# Mutating a nanobody against a Clostridiaceae DUF1508 protein

The starting design is a 121-residue nanobody (VHH) modelled against a DUF1508 domain-containing protein from Clostridiaceae, whose sequence here may cover just one domain. All structures and outcomes are computed, and none reflects a measured affinity.

Target sequence: MAFFQVKLNPSGRFYFVFCHQEDFSMVSRSYADRAQLEESIVQLRKFSDLYEIIDRHPPAFYPCFLIHKECSGQVFFQAYGLKGDLIMTSMPFHTLAECQKAIAALKQRAKDSKVQDLT

Starting nanobody: DVQLQESGGGSVQAGGSLTLSCTASGLEFGLATMGWYRQAPGKERELIATIRYNGKTYYKDSVQGRFIITRDNTGDNTKSTVTLQMNRLKPEDTAVYYCNTFDQGSGRFTWGQGTRVTVSS

A model of the two together, with the target as the first chain:
């Protein structure tokens, strides 16, 4: 089961998380305007399947999933939208393979994911 | 920036217990993944235990059932404290233990300075 949840932070700004079978959690940037948050969710649902996966910094083009590799061996990704804006950051993974699997799950499942409003 | 404050550690005899503590501050959403690595003399640093934002835990097989990681977030969401309860300690657990955190808001990993644990037979 995969879904988005929309939440408020203590400052009153909106953010969302993406959950897939409780294997990982991804967190959006914060938004002052709920409509901007909803546009980012729509972008992920409609277009993230087509995003390139890039592991060099800075990315050569947008939109993309940008992979970050830490010298500790931990790996995470960020999603950047059509205008090069940051949409979300993943939880850290222990291997590149786990990170790539999480990206694939998002690309495969986002279009059919329900949005839960927890504001 | 995220800052870590480690405490605990020291020397105990085999079979004893110790508690390590690590407080992360400067977290944007309290969404840090936190955990402990250790490095014994002559060995590579190894992951021991982690705890995610949602409370989900991971333990290395060699400490499963003996070590317990728990997490307490303060109400302002900018601090998080994790505790590693180490029970039934063995001489093989002797190492420097490092707290580690990943803050999703900043996208940064932060390491503690290390806490020495010595287990004598």
């Amino acid at each position: 089961m995969a879904f988005f949840q929309v939440k408020l932070n203590p400052s009153g700004r909106f953010y969302f998380v993406f959950c897939h079978q409780e294997d990982f959690s991804m967190v959006s940037r914060s938004y002052a305007d709920r409509a901007q948050l909803e546009e980012s969710i729509v972008q992920l649902r409609k277009f993230s399947d087509l995003y390139e996966i890039i592991d060099r910094h800075p990315p050569a083009f947008y939109p993309c999933f940008l992979i970050h590799k830490e010298c500790s061996g931990q790996v995470f990704f960020q999603a950047y939208g059509l205008k090069g804006d940051l949409i979300m950051t993943s939880m850290p993974f222990h291997t590149l393979a786990e990170c790539q699997k999480a990206i694939a799950a998002l690309k495969q499942r986002a279009k059919d994911s329900k949005v839960q409003d927890l504001t | 920036d995220v800052q870590l404050q480690e405490s605990g550690g020291g020397s105990v005899q085999a079979g004893g217990s110790l508690t390590l503590s690590c407080t992360a501050s400067g977290l944007e959403f309290g969404l840090a993944t936190m955990g402990w690595y250790r490095q014994a003399p002559g060995k590579e640093r190894e992951l021991i235990a982690t705890i995610r934002y949602n409370g989900k835990t991971y333990y290395k097989d060699s400490v499963q059932g003996r070590f317990i990681i728990t997490r307490d977030n303060t109400g302002d969401n900018t601090k998080s404290t994790v505790t590693l309860q180490m029970n039934r300690l063995k001489p093989e657990d002797t190492a420097v233990y490092y707290c580690n955190t990943f803050d999703q808001g900043s996208g940064r990993f932060t390491w503690g300075q290390g806490t020495r644990v010595t287990v004598s037979s």

Numbering runs sequentially along each chain, with no antibody scheme. In CDR1, the nanobody's F29 rests against target N9 and S30, L31 against target V27, and T33 against target P92. In CDR2, R52 touches target M91 and K56 hydrogen-bonds to the backbone of target E22. CDR3 lays F102 and F109 around target F76 and P92, while Q104 bonds to the backbone of target S25 and T89. From the framework, Y37 bonds to target Q74 and W111 touches target S72.

Every mutation is in the nanobody, and each mutant is built from and compared with the best design so far.

1. How does L31Y, in CDR1, fare? It outperforms the starting design by a wide margin in silico and is carried forward. Leucine touches only target V27. Tyrosine keeps that contact, adds target Y15 and V17, and hydrogen-bonds to target K7. The ring probably covers more of this largely hydrophobic strand surface, with its hydroxyl suited to the lysine at the edge.

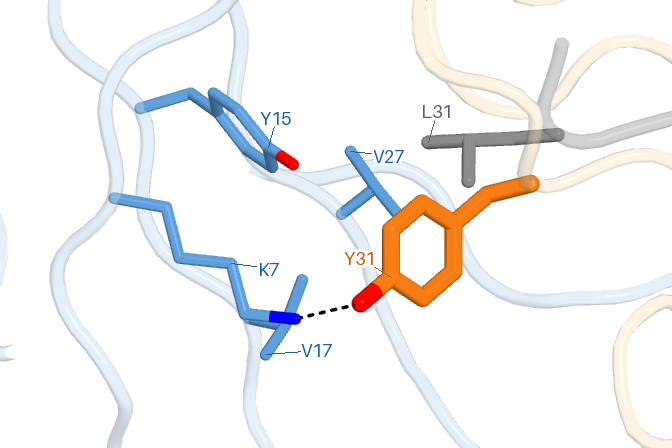
L31Y beside target K7, Y15, V17 and V27, with the old side chain gray, the new one orange and target residues blue. In every panel, a dashed line is a polar contact in that particular model; the text counts only contacts that most of the models share.

2. What happens with K56E+F102I, in CDR2 and CDR3? The mutant underperforms badly in silico and is dropped. Beforehand, K56 bonds to the backbone of target E22, and F102 lies against target F76, T89, M91 and P92. Afterwards, the nanobody cannot be placed reliably. A negative charge near an acidic loop could be responsible, as could the loss of a well-surrounded ring.

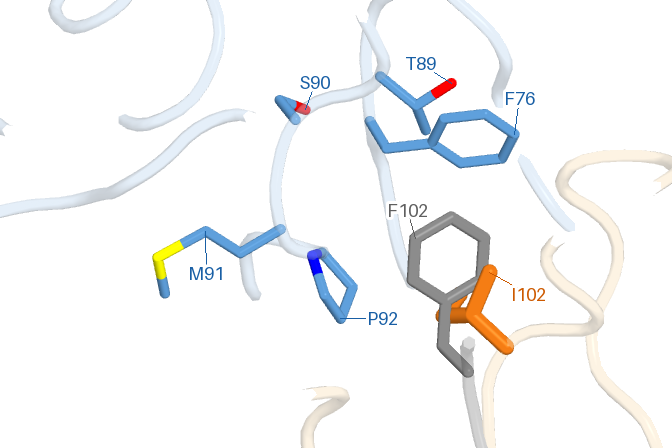
F102I near target F76, T89, S90, M91 and P92, with the mutant laid onto the earlier design's pose.

3. What does Y31I do in CDR1? It underperforms in silico, so tyrosine stays. Isoleucine still touches target Y15 and V27, but loses target V17 and the hydrogen bond to target K7. Hydrophobicity alone seems insufficient here without tyrosine's reach and polar tip.

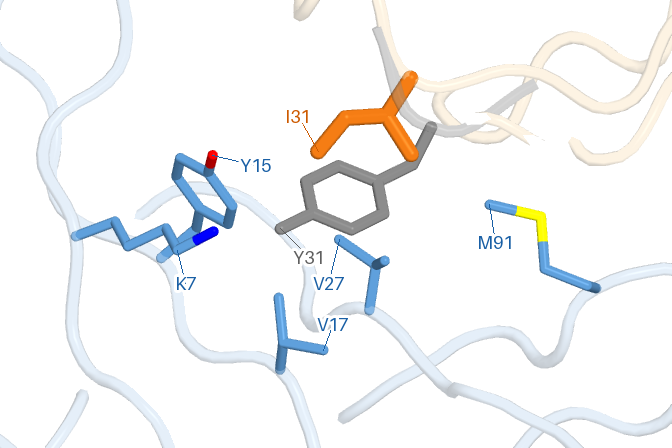
Y31I with target K7, Y15, V17, V27 and M91.

4. How does F29N+G107A, spanning CDR1 and CDR3, compare? This pair outperforms the best design so far in silico, and both mutations are kept. F29 touches target N9, Y15, V27 and S30, whereas asparagine retains only Y15. G107 grazes target F76 and T89, and alanine's methyl settles against T89. That small nonpolar contact may help, but neither mutation can be credited separately.

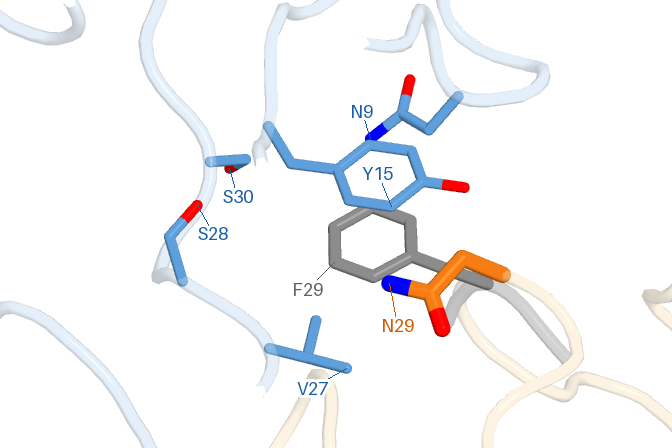
F29N with target N9, Y15, V27, S28 and S30.

5. And N29V, in CDR1? In silico it underperforms, and asparagine is retained. The contact with target Y15 disappears, and valine finds no lasting partner, although nanobody T50 gains a hydrogen bond to target H94. Valine's branching next to the backbone may suit this loop less well.

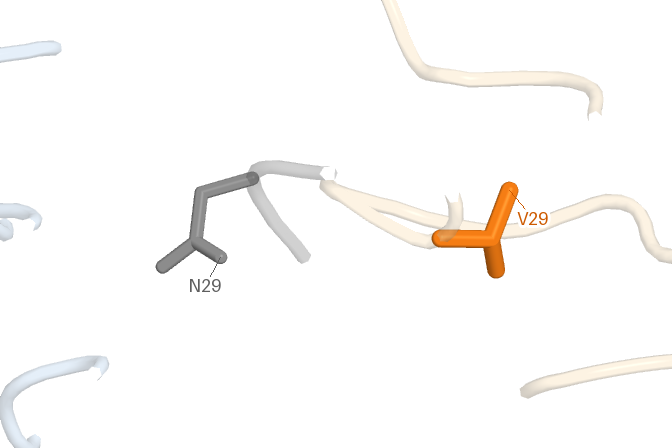
N29V, with the old binder laid onto the new pose and no target residue close enough to draw.

6. What comes of Y31F+Q104F, in CDR1 and CDR3? It underperforms heavily in silico and is discarded. F31 touches target Y15 and V27 but has no hydroxyl for target K7. F104 touches target V27 and M91, giving up glutamine's hydrogen bonds to target S25 and T89. Both mutations remove polar links, which plausibly costs more than the nonpolar contacts repay.

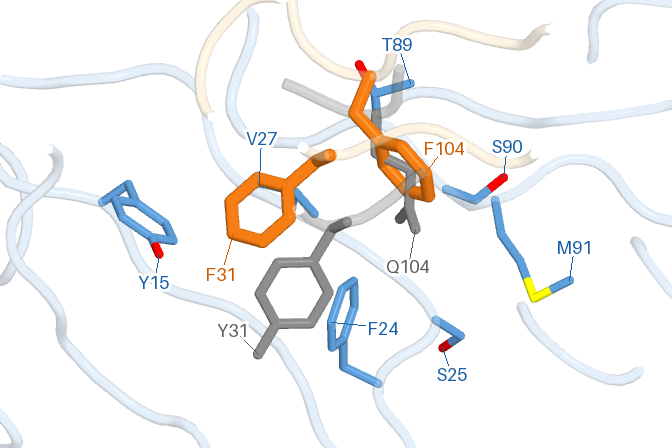
Q104F and Y31F with target Y15, F24, S25, V27, T89, S90 and M91.

7. How does D103E+S106R, both in CDR3, turn out? The mutant outperforms in silico and becomes the best design so far. Neither position holds a consistent target contact before or after, so direct contacts do not explain the gain. Elsewhere, nanobody Y31 picks up target F24, L47 meets target Q74, and Y53 bonds to target D23, while a few other contacts lapse. An indirect effect on loop shape is possible.

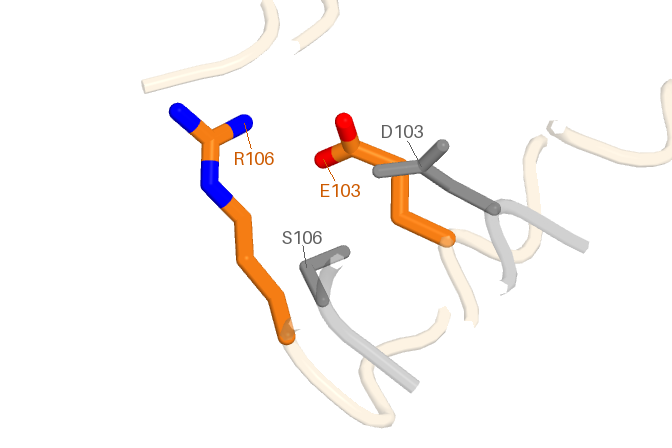
D103E and S106R, with no target residue close enough to draw.

8. Where does N29A+Y58W, in CDR1 and CDR2, land? It underperforms by a large margin in silico, and neither mutation is kept. Alanine only brushes target Y15, which asparagine rests against, while tryptophan meets target H94 as tyrosine does. Nanobody Y53 loses its bond to target D23, and framework D76 and T78 leave target P10. These scattered losses may matter, but cannot be traced to either mutation.

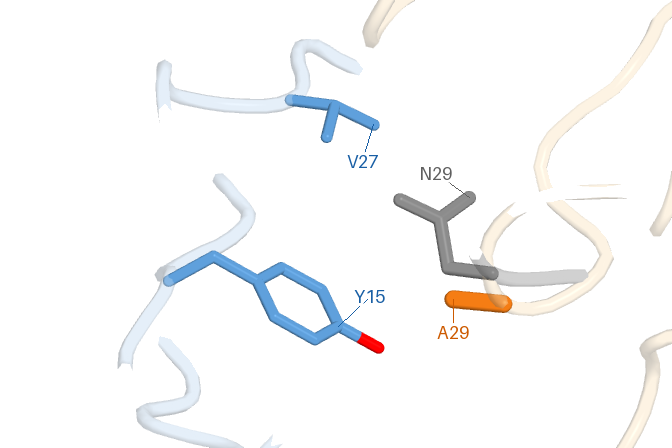
N29A with target Y15 and V27.

9. What is the effect of Y31L+A107S, in CDR1 and CDR3? The result is severe underperformance in silico, and the pair is set aside. Leucine keeps target Y15, F24 and V27 but loses V17 and the bond to K7. Serine hydrogen-bonds to target Q78 and T89, which alanine only skims. Given the first mutant, losing tyrosine probably accounts for at least part of the decline.

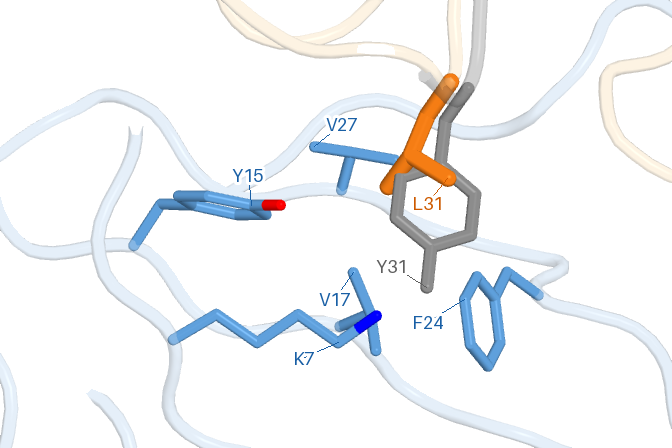
Y31L with target K7, Y15, V17, F24 and V27.

10. How does A107D, in CDR3, do? Aspartate strongly underperforms alanine in silico and is not adopted. It turns slight contacts into a hydrogen bond with target Q78 and a closer fit against target T89. However, nanobody Q104 loses its hold on target T89 and bonds to the backbone of target M26 and V27. The larger, charged side chain may disturb CDR3, or be costly to strip of water.

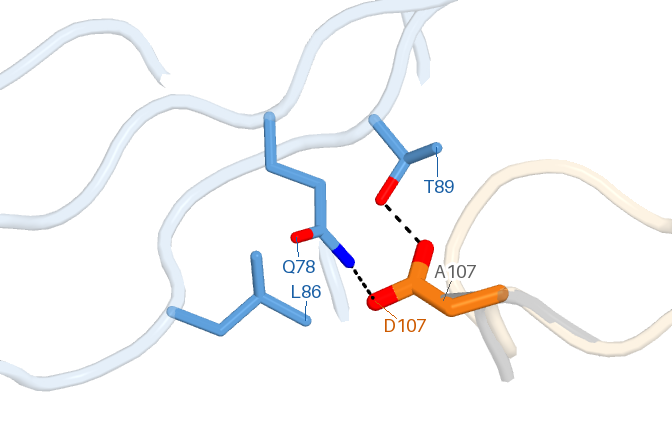
A107D with target Q78, L86 and T89.

11. What about N29W+F109K, in CDR1 and CDR3? This mutant is left behind, underperforming sharply in silico. Tryptophan adds target N9 to the Y15 contact, and lysine forms a salt bridge with target E70, where phenylalanine simply rests. Meanwhile, nanobody Y31 loses target F24, and Y53 loses its bonds to target D23 and F24. An exposed salt bridge often yields little because water competes, so it may not offset those losses.

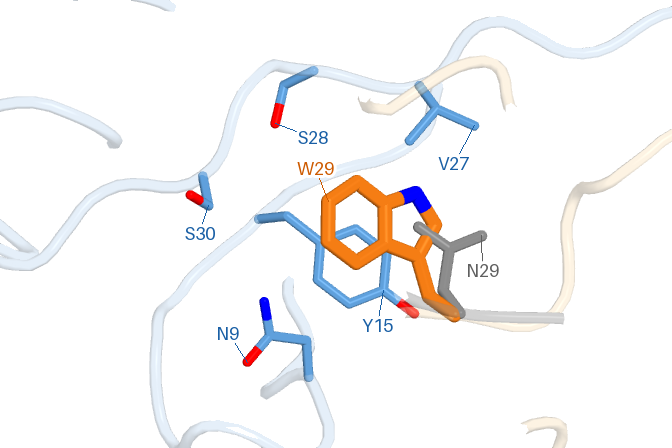
N29W with target N9, Y15, V27, S28 and S30.

12. How does Y58H+Q104V, in CDR2 and CDR3, measure up? It underperforms in silico, leaving the best design so far unchanged. Histidine preserves the contact with target H94. Valine keeps glutamine's contacts with target V27, T89 and M91, including a bond from its own backbone to T89, and adds S90. The mutated sites offer no clear explanation, though nanobody T33 loses target P92 and Y53 loses its bond to target D23.

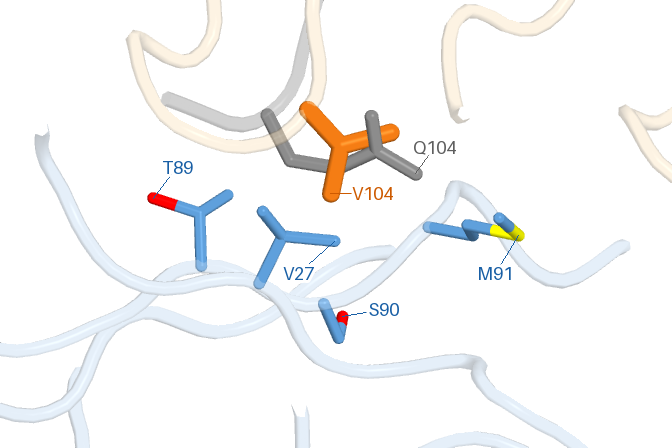
Q104V with target V27, T89, S90 and M91.

13. What follows from Y58G+F102Y, in CDR2 and CDR3? The pair underperforms greatly in silico and goes no further. Glycine all but abandons target H94. Y102 keeps target F76 and P92, exchanges T89 for M91, and bonds to the backbone of target S90. Nanobody Y53 again loses its bonds to target D23 and F24. Either removing the ring at 58 or adding a hydroxyl in mostly nonpolar surroundings could be the cause.

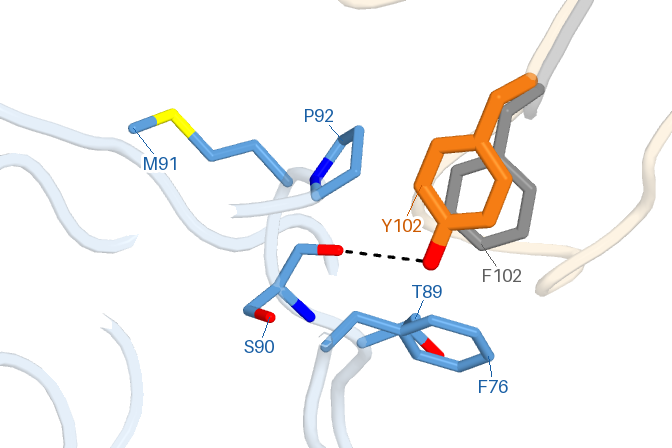
F102Y with target F76, T89, S90, M91 and P92.

14. How does Q104I, in CDR3, perform? In silico, isoleucine underperforms by a long way, so glutamine remains. The contacts with target V27, T89 and M91 persist, as does the backbone bond to T89, and S90 is added. These contacts do not explain the drop. Glutamine's amide, which bonds to the target backbone in several other models, may offer something that phenylalanine, valine and isoleucine cannot.

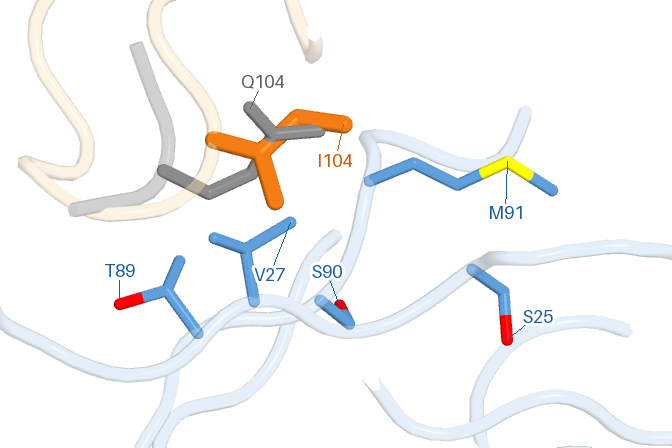
Q104I with target S25, V27, T89, S90 and M91.

15. What does Y53I+Y58F do in CDR2? The mutant underperforms in silico and is passed over. Y53 hydrogen-bonds to target D23 and the backbone of F24, and lies against F24 and M91; isoleucine maintains none of this. F58 still meets target H94. The loss at 53 is the likelier cause, although the pairing leaves that unproven.

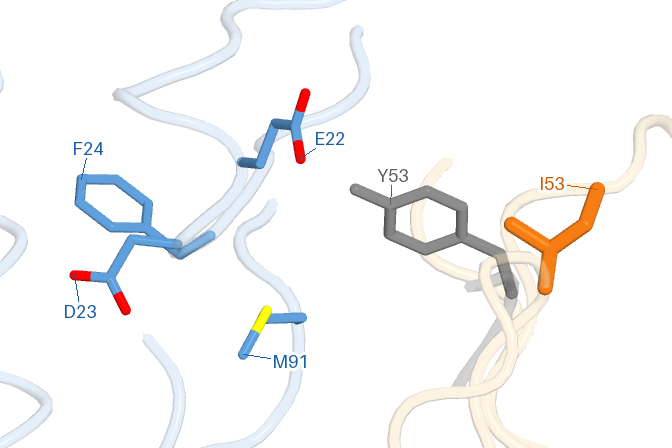
Y53I with target E22, D23, F24 and M91.

16. And E28H+T33Y, both in CDR1? Together they underperform drastically in silico and are dropped. Histidine, like glutamate, merely grazes the region around target N9 and P10. Y33 keeps target P92, adds M91 and bonds to Q74. But nanobody Y31 loses target Y15 and V27, and Y53 loses its bond to target D23. The bulky ring may win its contacts by displacing more useful ones.

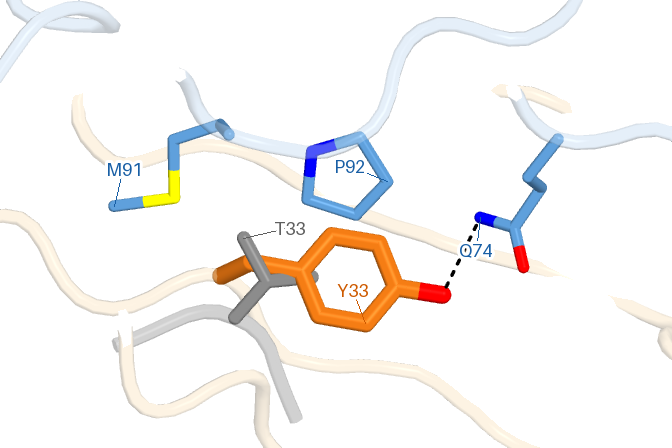
T33Y with target Q74, M91 and P92.

17. How does Y31I+R52Y, in CDR1 and CDR2, come out? It underperforms the best design so far in silico and is not retained. The nanobody shifts position, and I31 holds none of tyrosine's target contacts. Y52 touches target M91 and P92 and bonds to H94, but arginine's salt bridge with target D23 is gone. Y31I is unfavorable alone, so the effect of R52Y remains uncertain.

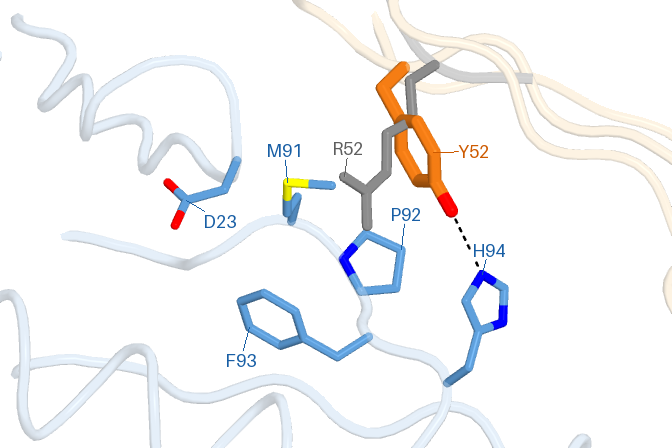
R52Y with target D23, M91, P92, F93 and H94.

18. What happens with T33V+A107G, in CDR1 and CDR3? This mutant outperforms in silico, and both mutations are carried forward. Valine rests against target P92 as threonine does, and glycine, like alanine, only skims target Q78 and T89. Nanobody Q104 loses target M91. The contacts do not explain the gain, though swapping a hydroxyl for a methyl may suit the nonpolar proline, and glycine may give CDR3 more freedom.

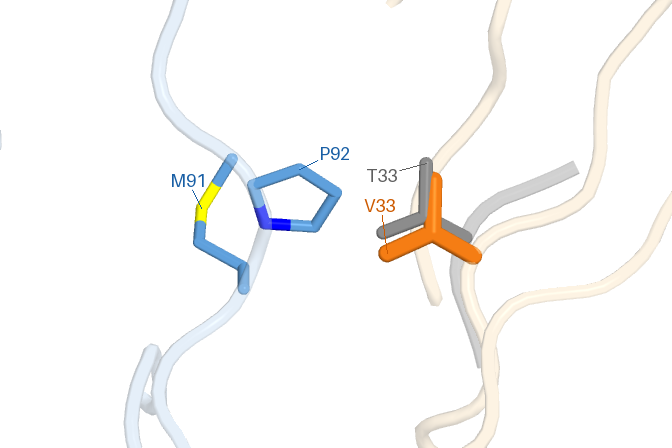
T33V with target M91 and P92.

That mutant is the best overall. It carries F29N+L31Y+T33V+D103E+S106R, with position 107 back to its original glycine. It far outperforms the starting design in silico, and its interface is predicted with confidence.

Final nanobody: DVQLQESGGGSVQAGGSLTLSCTASGLENGYAVMGWYRQAPGKERELIATIRYNGKTYYKDSVQGRFIITRDNTGDNTKSTVTLQMNRLKPEDTAVYYCNTFEQGRGRFTWGQGTRVTVSS

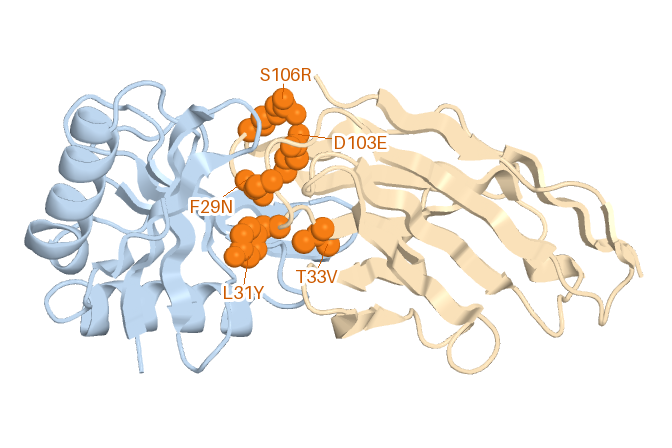
The whole final complex, with the target pale blue, the binder pale orange and side chains that differ from the start as orange spheres.

What does this target want from a binder? The predictions most clearly favor tyrosine at nanobody position 31, covering target Y15, V17, F24 and V27 while bonding to K7. They also favor glutamine at 104, beside target V27 and T89, and asparagine over valine at 29, beside target Y15.

Evidence from paired mutations is less direct. It supports keeping R52 and Y53 as polar partners for target D23, F102 against target F76, T89 and P92, and a small side chain such as valine at 33 against target P92. Nanobody Y58 on target H94 and F109 on target E70 are retained, as are the framework contacts with target P10, S72 and Q74. E103 and R106 are favored together despite lacking stable target contacts.

The predictions favor keeping position 107 as small as glycine or alanine, and avoiding aspartate there, aliphatic residues at 31 and hydrophobic replacements at 104. A new hydrogen bond or salt bridge is not enough by itself: several mutants gain one and still underperform in silico, often while losing established contacts elsewhere.